The target was a bacterial protein containing an RNA polymerase sigma-70 region 4 domain. Its binding site combined a group of β-strands, rich in hydrophobic side chains, with a more polar helical patch.

Target sequence: MTGSAYVPFTAKILHGWQEFNIYQEIRNRRLFIGIGMPPVNLPRIYESPLMETRRYENLFKDPLVKTQSDIAREMGITRARVSQITALLKLASEIQREILTFQDQESIRFFSERRLRPLLNIKKPSIQIQEFNKMKEHLLKNK

The starting design was a 69-residue minibinder: PPPPEKPPPEHMYVEIDLSGYDHLSDRQVVRALGEKAINELRRELEEEGYSPSFIRDVVDGLREEMAKQ

Backbone model:
């Protein structure tokens, strides 16, 4: 098997002459197991990309997990994506702490890896923090 | 004659909040919590009066598909 990543399923079950579906999925940080169709009207819930690095750290505790490629296989993404997300650990620690403290979905969604990535080109932490604060001001003005 | 068997529910599910499991991958979550979720669904089916054979088919189907992970 080329991948070990989780895959949601929906399967048909026969009981006598009756046919129905069973399913399992993870969505919005909840595990669903049920009969019928998965719930359809759940708004998407965003998670900070920095939360994903915690999963990488935990995976590296397994002696069989040695490289970013191993992480990528487990997570079902490319190695390049693992590298992109891991690079966020180079952000100034003040920025990382503040991102992890956001509680509202708008802020969590706004501070995606794509939007944070340009900050990694700024070598001086004080300037990097200034640019982060400008991003926060932009978010507040667009509320 | 015995009463007709209850039709399968159109929608019945359980959900487990993954708070406290943020450090686990989705595959690890299913391995850690899959049986708990199955047992919660079985209990709901029993409470709603579904037959033991129906519940067995649901549970066995879920376990079979999860074993493919």
């Amino acid at each position: 098997m080329t991948g070990s990543a989780y895959v949601p399923f929906t399967a048909k079950i026969l009981h006598g002459w009756q046919e129905f579906n069973i399913y399992q999925e993870i969505r919005n940080r909840r595990l669903f197991i049920g009969i019928g169709m998965p719930p359809v009207n759940l708004p998407r819930i965003y998670e900070s990309p920095l939360m994903e690095t915690r999963r990488y750290e935990n995976l590296f505790k397994d002696p069989l997990v040695k490289t970013q490629s191993d992480i990528a296989r487990e997570m079902g993404i490319t190695r390049a994506r693992v590298s992109q997300i891991t690079a966020l650990l180079k952000l100034a620690s003040e920025i990382q702490r503040e991102i992890l403290t956001f509680q509202d979905q708008e802020s969590i969604r706004f501070f995606s890896e794509r939007r944070l990535r340009p900050l990694l080109n700024i070598k001086k932490p004080s300037i990097q923090i200034q640019e982060f604060n400008k991003m926060k001001e932009h978010l507040l003005k667009n509320k | 004659p015995p009463p007709p068997e209850k039709p399968p529910p159109e929608h019945m599910y359980v959900e487990i909040d993954l708070s406290g499991y943020d450090h686990l991958s989705d595959r690890q979550v299913v391995r850690a919590l899959g049986e708990k979720a199955i047992n919660e669904l079985r209990r709901e089916l029993e409470e709603e009066g579904y037959s033991p054979s129906f519940i067995r088919d649901v549970v066995d189907g879920l376990r079979e598909e999860m074993a493919k992970q």

Structures and changes in binding were all computed predictions, and none was checked by experiment. Each round made a few swaps in the binder's parent sequence, meaning the best design up to that point.

In round 1, the predicted effect of Val30→Leu and Leu41→Met on binding was neutral. Both sat in the binder's first helix. Leu30 lay against target Tyr6 and Gln24 as valine had, and Met41 settled onto target Ile33 and Gly34, which leucine had only grazed. The longer side chains apparently fitted without adding much, and neither was kept.

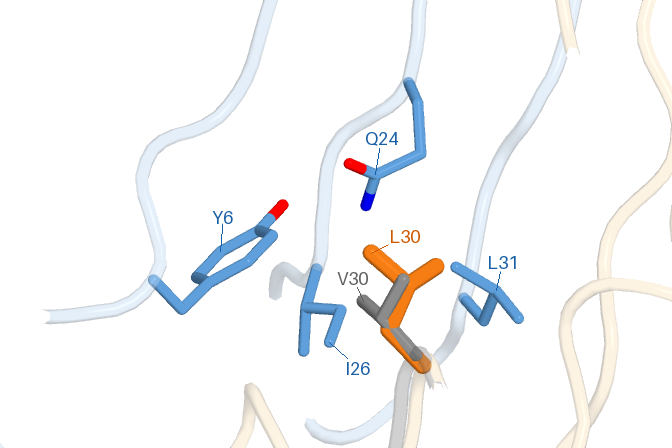
Val30→Leu near target Tyr6 and Gln24, with the old side chain gray, the new one orange and target residues blue. Throughout, dashed lines are the polar contacts of just the one model drawn; the description keeps to bonds found in a majority of the models.

For round 2, the model suggested that Ile16→Val, His23→Asp and Arg27→Lys left affinity about where it was. Val16 preserved the binder strand's backbone hydrogen bond to target Leu31. Loop residue 23 lost its hold on target Asn58, and Lys27, in the first helix, lost arginine's contacts with target Ser4, Tyr6 and Glu74. The contacts did not explain why these losses cost so little. The parent sequence stayed.

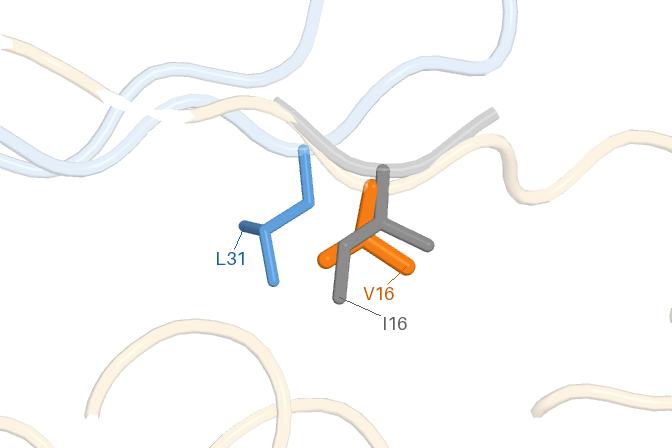
Ile16→Val beside target Leu31, with the old binder laid onto the new pose.

In round 3, His23→Tyr and Asp57→Ser seemed to enhance predicted affinity. Tyr23 kept histidine's packing and backbone hydrogen bond with target Asn58. In the second helix, Ser57 still hydrogen-bonded to target His15 and now also rested against it, perhaps because a small, neutral side chain allowed a closer fit. Either swap could have supplied the gain, and both entered the parent sequence.

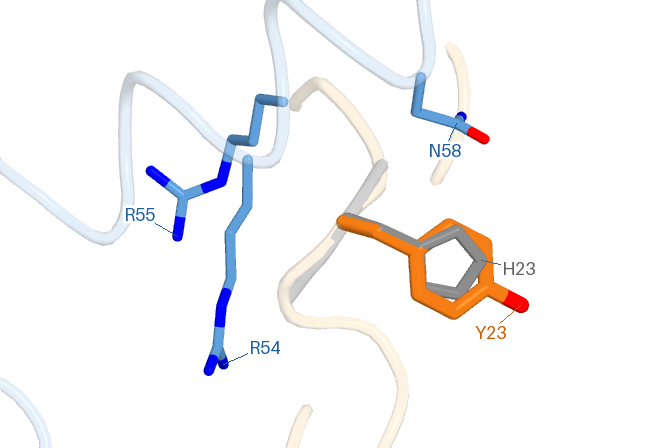
His23→Tyr near target Arg54, Arg55 and Asn58.

Carrying Leu18→Phe, Arg27→Leu and Gln28→His, the round 4 design was predicted to be a weaker binder than the parent sequence. Phe18, just past the strand, added contacts with target Ile26 and Leu31. Leu27, however, could not reproduce arginine's hydrogen bonds to target Thr2 and Ser4 or its salt bridge to Glu74, and neighbouring His28 found no lasting partner. The polar losses may have outweighed the new packing, and the swaps were dropped.

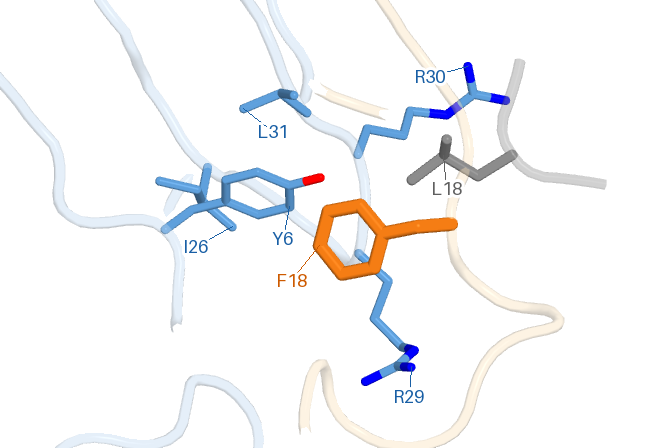
Leu18→Phe among target Ile26, Arg29, Arg30 and Leu31.

In round 5, Glu15→Met, Val30→Ala and Leu33→Glu, compared with the parent sequence, were predicted to reduce affinity. Met15, on the strand, added packing against target Arg30, but the shorter Ala30 no longer reached target Gln24. Glu33, in the first helix, put a charge near hydrophobic target Leu31. Either helix swap plausibly hurt, and none of the three was retained.

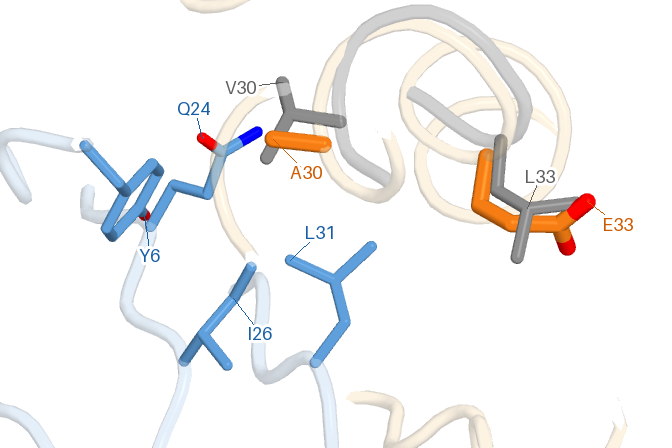
Val30→Ala and Leu33→Glu with target Tyr6, Gln24, Ile26 and Leu31.

In round 6, the computed effect of Arg27→Gln and Ala37→Val on binding was detrimental. Gln27 kept the hydrogen bond to the backbone of target Ser4 but lost Thr2, Tyr6 and the Glu74 salt bridge. Farther along the helix, Val37 reached target Leu31 as well as Ile33, apparently too little to compensate. The parent sequence stood.

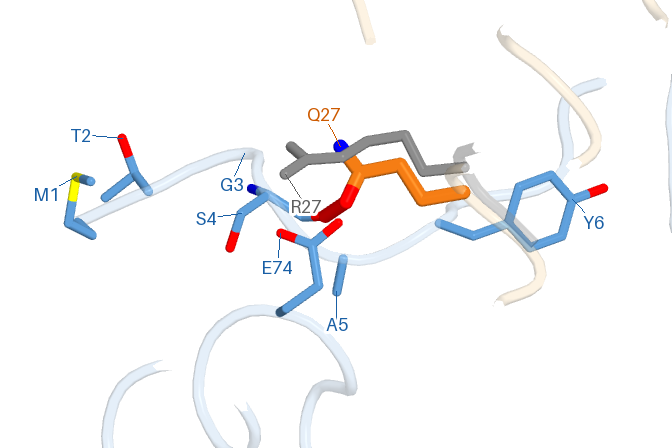
Arg27→Gln near target Thr2, Ser4, Tyr6 and Glu74.

For round 7, the model suggested that Met12→Leu, Leu24→Trp and Arg27→Glu left affinity lower than before. Leu12 maintained strand pairing with target Ile35, whereas loop residue Trp24 lost the backbone hydrogen bond to target Arg55. Glu27 placed a negative charge near target Glu74, probably turning an attraction into a repulsion. All three were discarded.

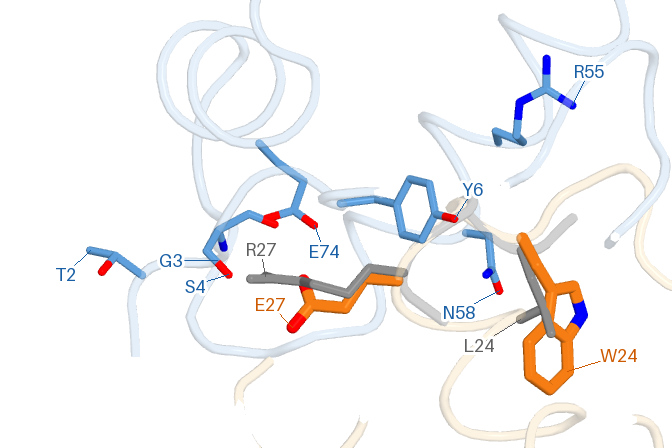
Arg27→Glu and Leu24→Trp with target Tyr6, Arg55, Asn58 and Glu74.

In round 8, Pro9→Leu and Glu10→Lys seemed to diminish modelled affinity. In the binder's opening loop, Pro9 had rested on target Ile35. Leu9 instead met target Gln18 and Phe20, which binder Pro8 gave up, while Lys10 stayed peripheral. Removing a rigid proline may have let the loop slip, and neither swap went forward.

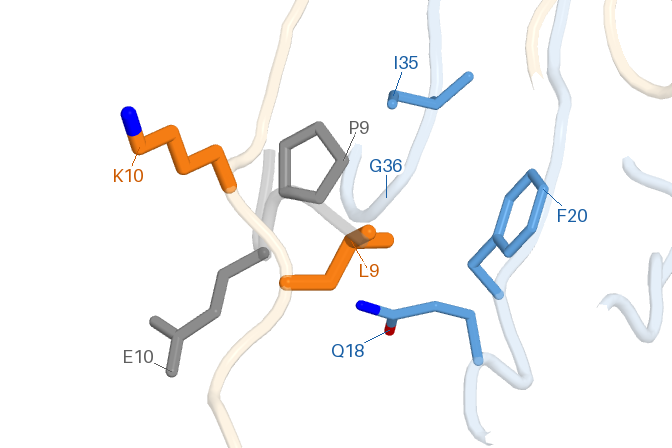
Pro9→Leu and Glu10→Lys near target Gln18, Phe20 and Ile35, with the old binder laid onto the new pose.

Carrying Leu24→Ile, Leu33→Ile and Phe54→Asp, the round 9 design was expected to be a far weaker binder than the parent sequence. Phe54, in the second helix, had covered target His15, Phe20 and Ile35. Aspartate gained a hydrogen bond to that histidine but lost the isoleucine, and a charge on this greasy surface was probably costly. Ile24 also lost the backbone bond to target Arg55, although Ile33 made firmer contact with target Leu31. The set was rejected.

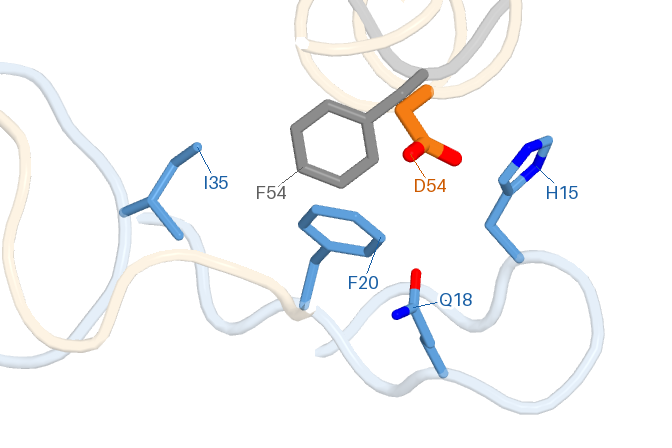
Phe54→Asp among target His15, Gln18, Phe20 and Ile35.

In round 10, Lys6→Arg, Glu10→Leu and Ile38→Phe, compared with the parent sequence, were predicted to reduce affinity. Arg6 kept the opening loop's backbone hydrogen bond to target Gln18, Leu10 remained at the fringe, and Phe38, in the first helix, gained packing against target Ile33. These contacts offered no clear reason for the decline, and the parent sequence was unchanged.

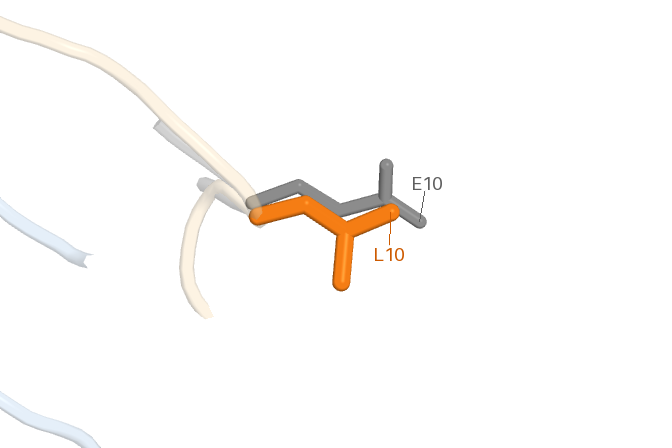
Glu10→Leu, with no target residue close enough to be drawn.

In round 11, the predicted effect of Glu10→Ser and Met66→Ile on binding was detrimental. Ser10, like glutamate, only brushed target Ile35 and Gly36. Near the end of the second helix, Met66 had spanned target Phe9 and Gln24, but the branched isoleucine reached only Phe9. Its shorter reach may have mattered, though position 10 could not be ruled out. Neither swap was kept.

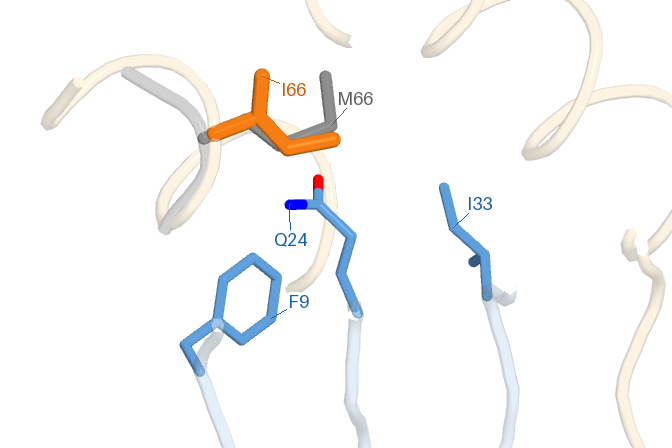
Met66→Ile near target Phe9, Gln24 and Ile33.

For round 12, the model suggested that Ser25→Glu, Glu65→Arg and Gln69→Ile left affinity far lower than before. Ser25, just ahead of the first helix, had hydrogen-bonded to target Glu74. Glutamate lost that bond and was likely repelled. Arg65 still lay on target Phe9 and Ala11, but Ile69, at the binder's tip, lost the hydrogen bond to the backbone of target Val7. Binder Asp22 also let go of target Met51 and Arg55. The swaps were dropped.

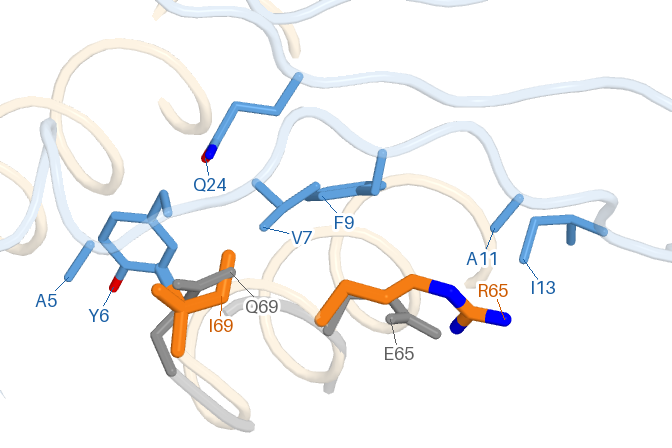
Gln69→Ile and Glu65→Arg near target Tyr6, Val7, Phe9 and Ala11, with the old binder laid onto the new pose.

In round 13, Pro9→Gln, Tyr21→Asp and Asp26→Met seemed to diminish predicted affinity greatly. Previously, Pro9 had contacted target Ile35, loop residue Tyr21 had skimmed target Arg29, and Asp26, at the start of the first helix, had sat against target Tyr6 and Ile26. The variant could not be placed reliably on the target, so the cause remained unclear. The parent sequence stayed.

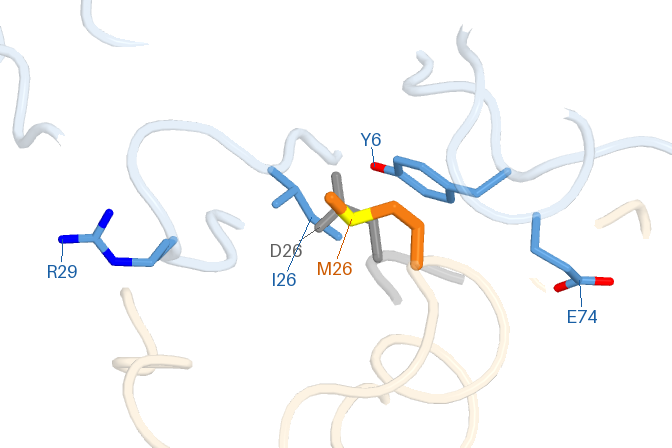
Asp26→Met with target Tyr6, Ile26, Arg29 and Glu74.

Carrying Ser25→Glu, Arg27→Asn and Glu65→Leu, the round 14 design was modelled as a weaker binder than the parent sequence. Neither Glu25 nor Asn27 held a stable contact, so their links to target Glu74 were gone. The binder shifted, and Leu65 met target Phe9, Thr10 and Tyr23 while leaving Ala11. Losing the polar anchor may have allowed the movement, and the swaps were not retained.

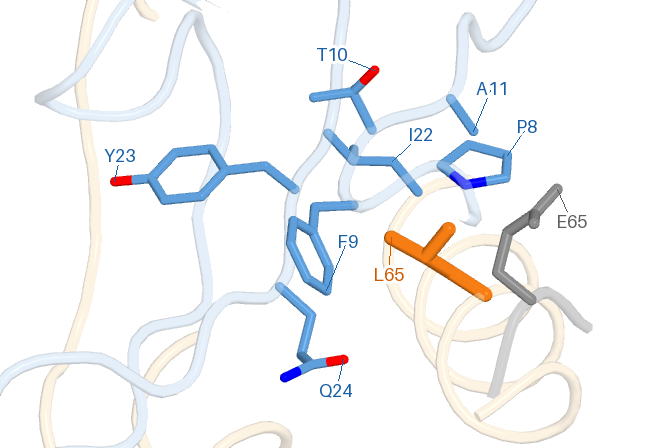
Glu65→Leu near target Phe9, Thr10 and Tyr23, with the old binder laid onto the new pose.

In round 15, Tyr13→His, Asp22→Ser and Ser25→Thr, compared with the parent sequence, were predicted to enhance affinity. On the strand, His13 lay against target Phe32 as tyrosine had. Ser22 gave up a salt bridge to target Arg29 and packing on Met51, but removed a negative charge near target Glu47 and kept the backbone bond to Arg55. Thr25 retained the hydrogen bond to target Glu74 and, with an extra methyl group, also reached Leu59 and Met75. Fuller packing and less repulsion may both have helped, and all three swaps joined the parent sequence.

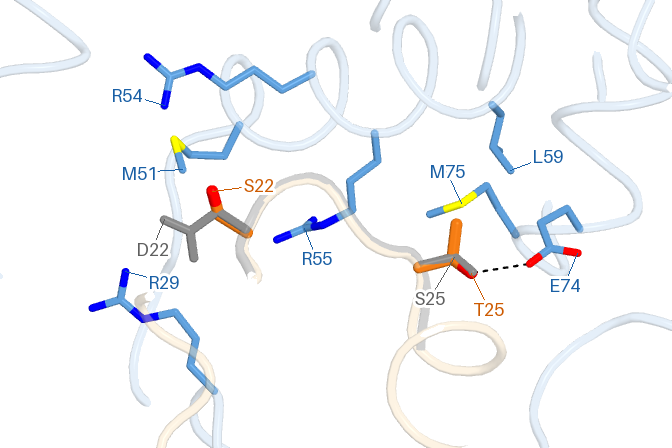
Ser25→Thr and Asp22→Ser among target Arg29, Met51, Arg55, Leu59, Glu74 and Met75.

In round 16, the computed effect of Arg27→Gln and Ser57→Gln on binding was strongly detrimental. Gln27 only grazed target Ser4, Tyr6 and Glu74, and binder Thr25 lost its hold on that glutamate too. Gln57 kept contact with target His15 and added a hydrogen bond to the backbone of target Leu14. The losses around target Glu74 therefore looked the likelier cause, and neither swap was kept.

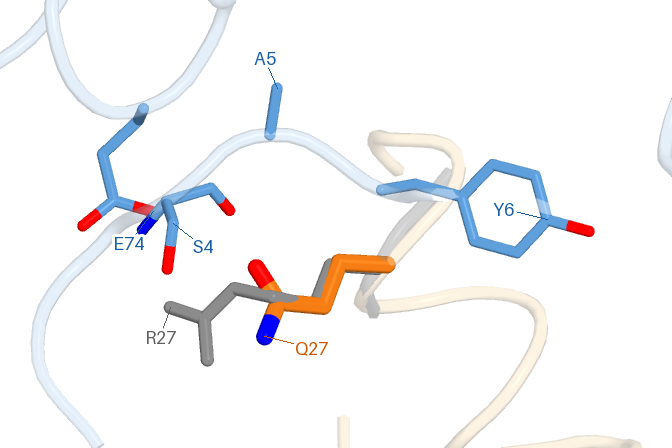
Arg27→Gln beside target Ser4, Ala5, Tyr6 and Glu74.

The best design came from round 15 and was predicted to bind far better than the start, with a confidently modelled interface. It carried Tyr13→His, Asp22→Ser, His23→Tyr, Ser25→Thr and Asp57→Ser.

Final sequence: PPPPEKPPPEHMHVEIDLSGYSYLTDRQVVRALGEKAINELRRELEEEGYSPSFIRSVVDGLREEMAKQ

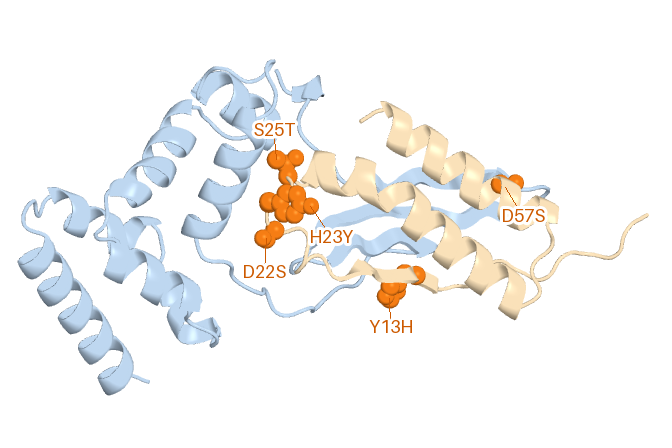
The whole final complex, with the target pale blue, the binder pale orange and the side chains that differ from the start as orange spheres.

The predictions favored a binder whose residues 12, 14, 16 and 18 paired through their backbones with target Ile35, Ile33, Leu31 and Arg29. Around that pairing, hydrophobic binder residues covered the target's strands, notably Pro8, Pro9, Val30, Phe54, Val58, Leu62 and Met66. Designs with a charge at 54, alanine at 30, isoleucine at 66 or no proline at 9 fared worse, and extra hydrophobic bulk brought no evident benefit. Because swaps always came in groups, each such preference remained an inference.

At the polar patch, the predictions favored a small hydroxyl-bearing residue at binder position 25, threonine in the best design, and arginine at 27, both engaging target Glu74. A design with lysine at 27 held level, but every design with a neutral or acidic residue there, or with glutamate at 25, fell behind. The preferred binder also kept Leu24, set Tyr23 against target Asn58, and had small, neutral serines in place of aspartates at 22 and 57. The main things to avoid were negative charge facing target Glu74 and charged side chains on the hydrophobic strand surface.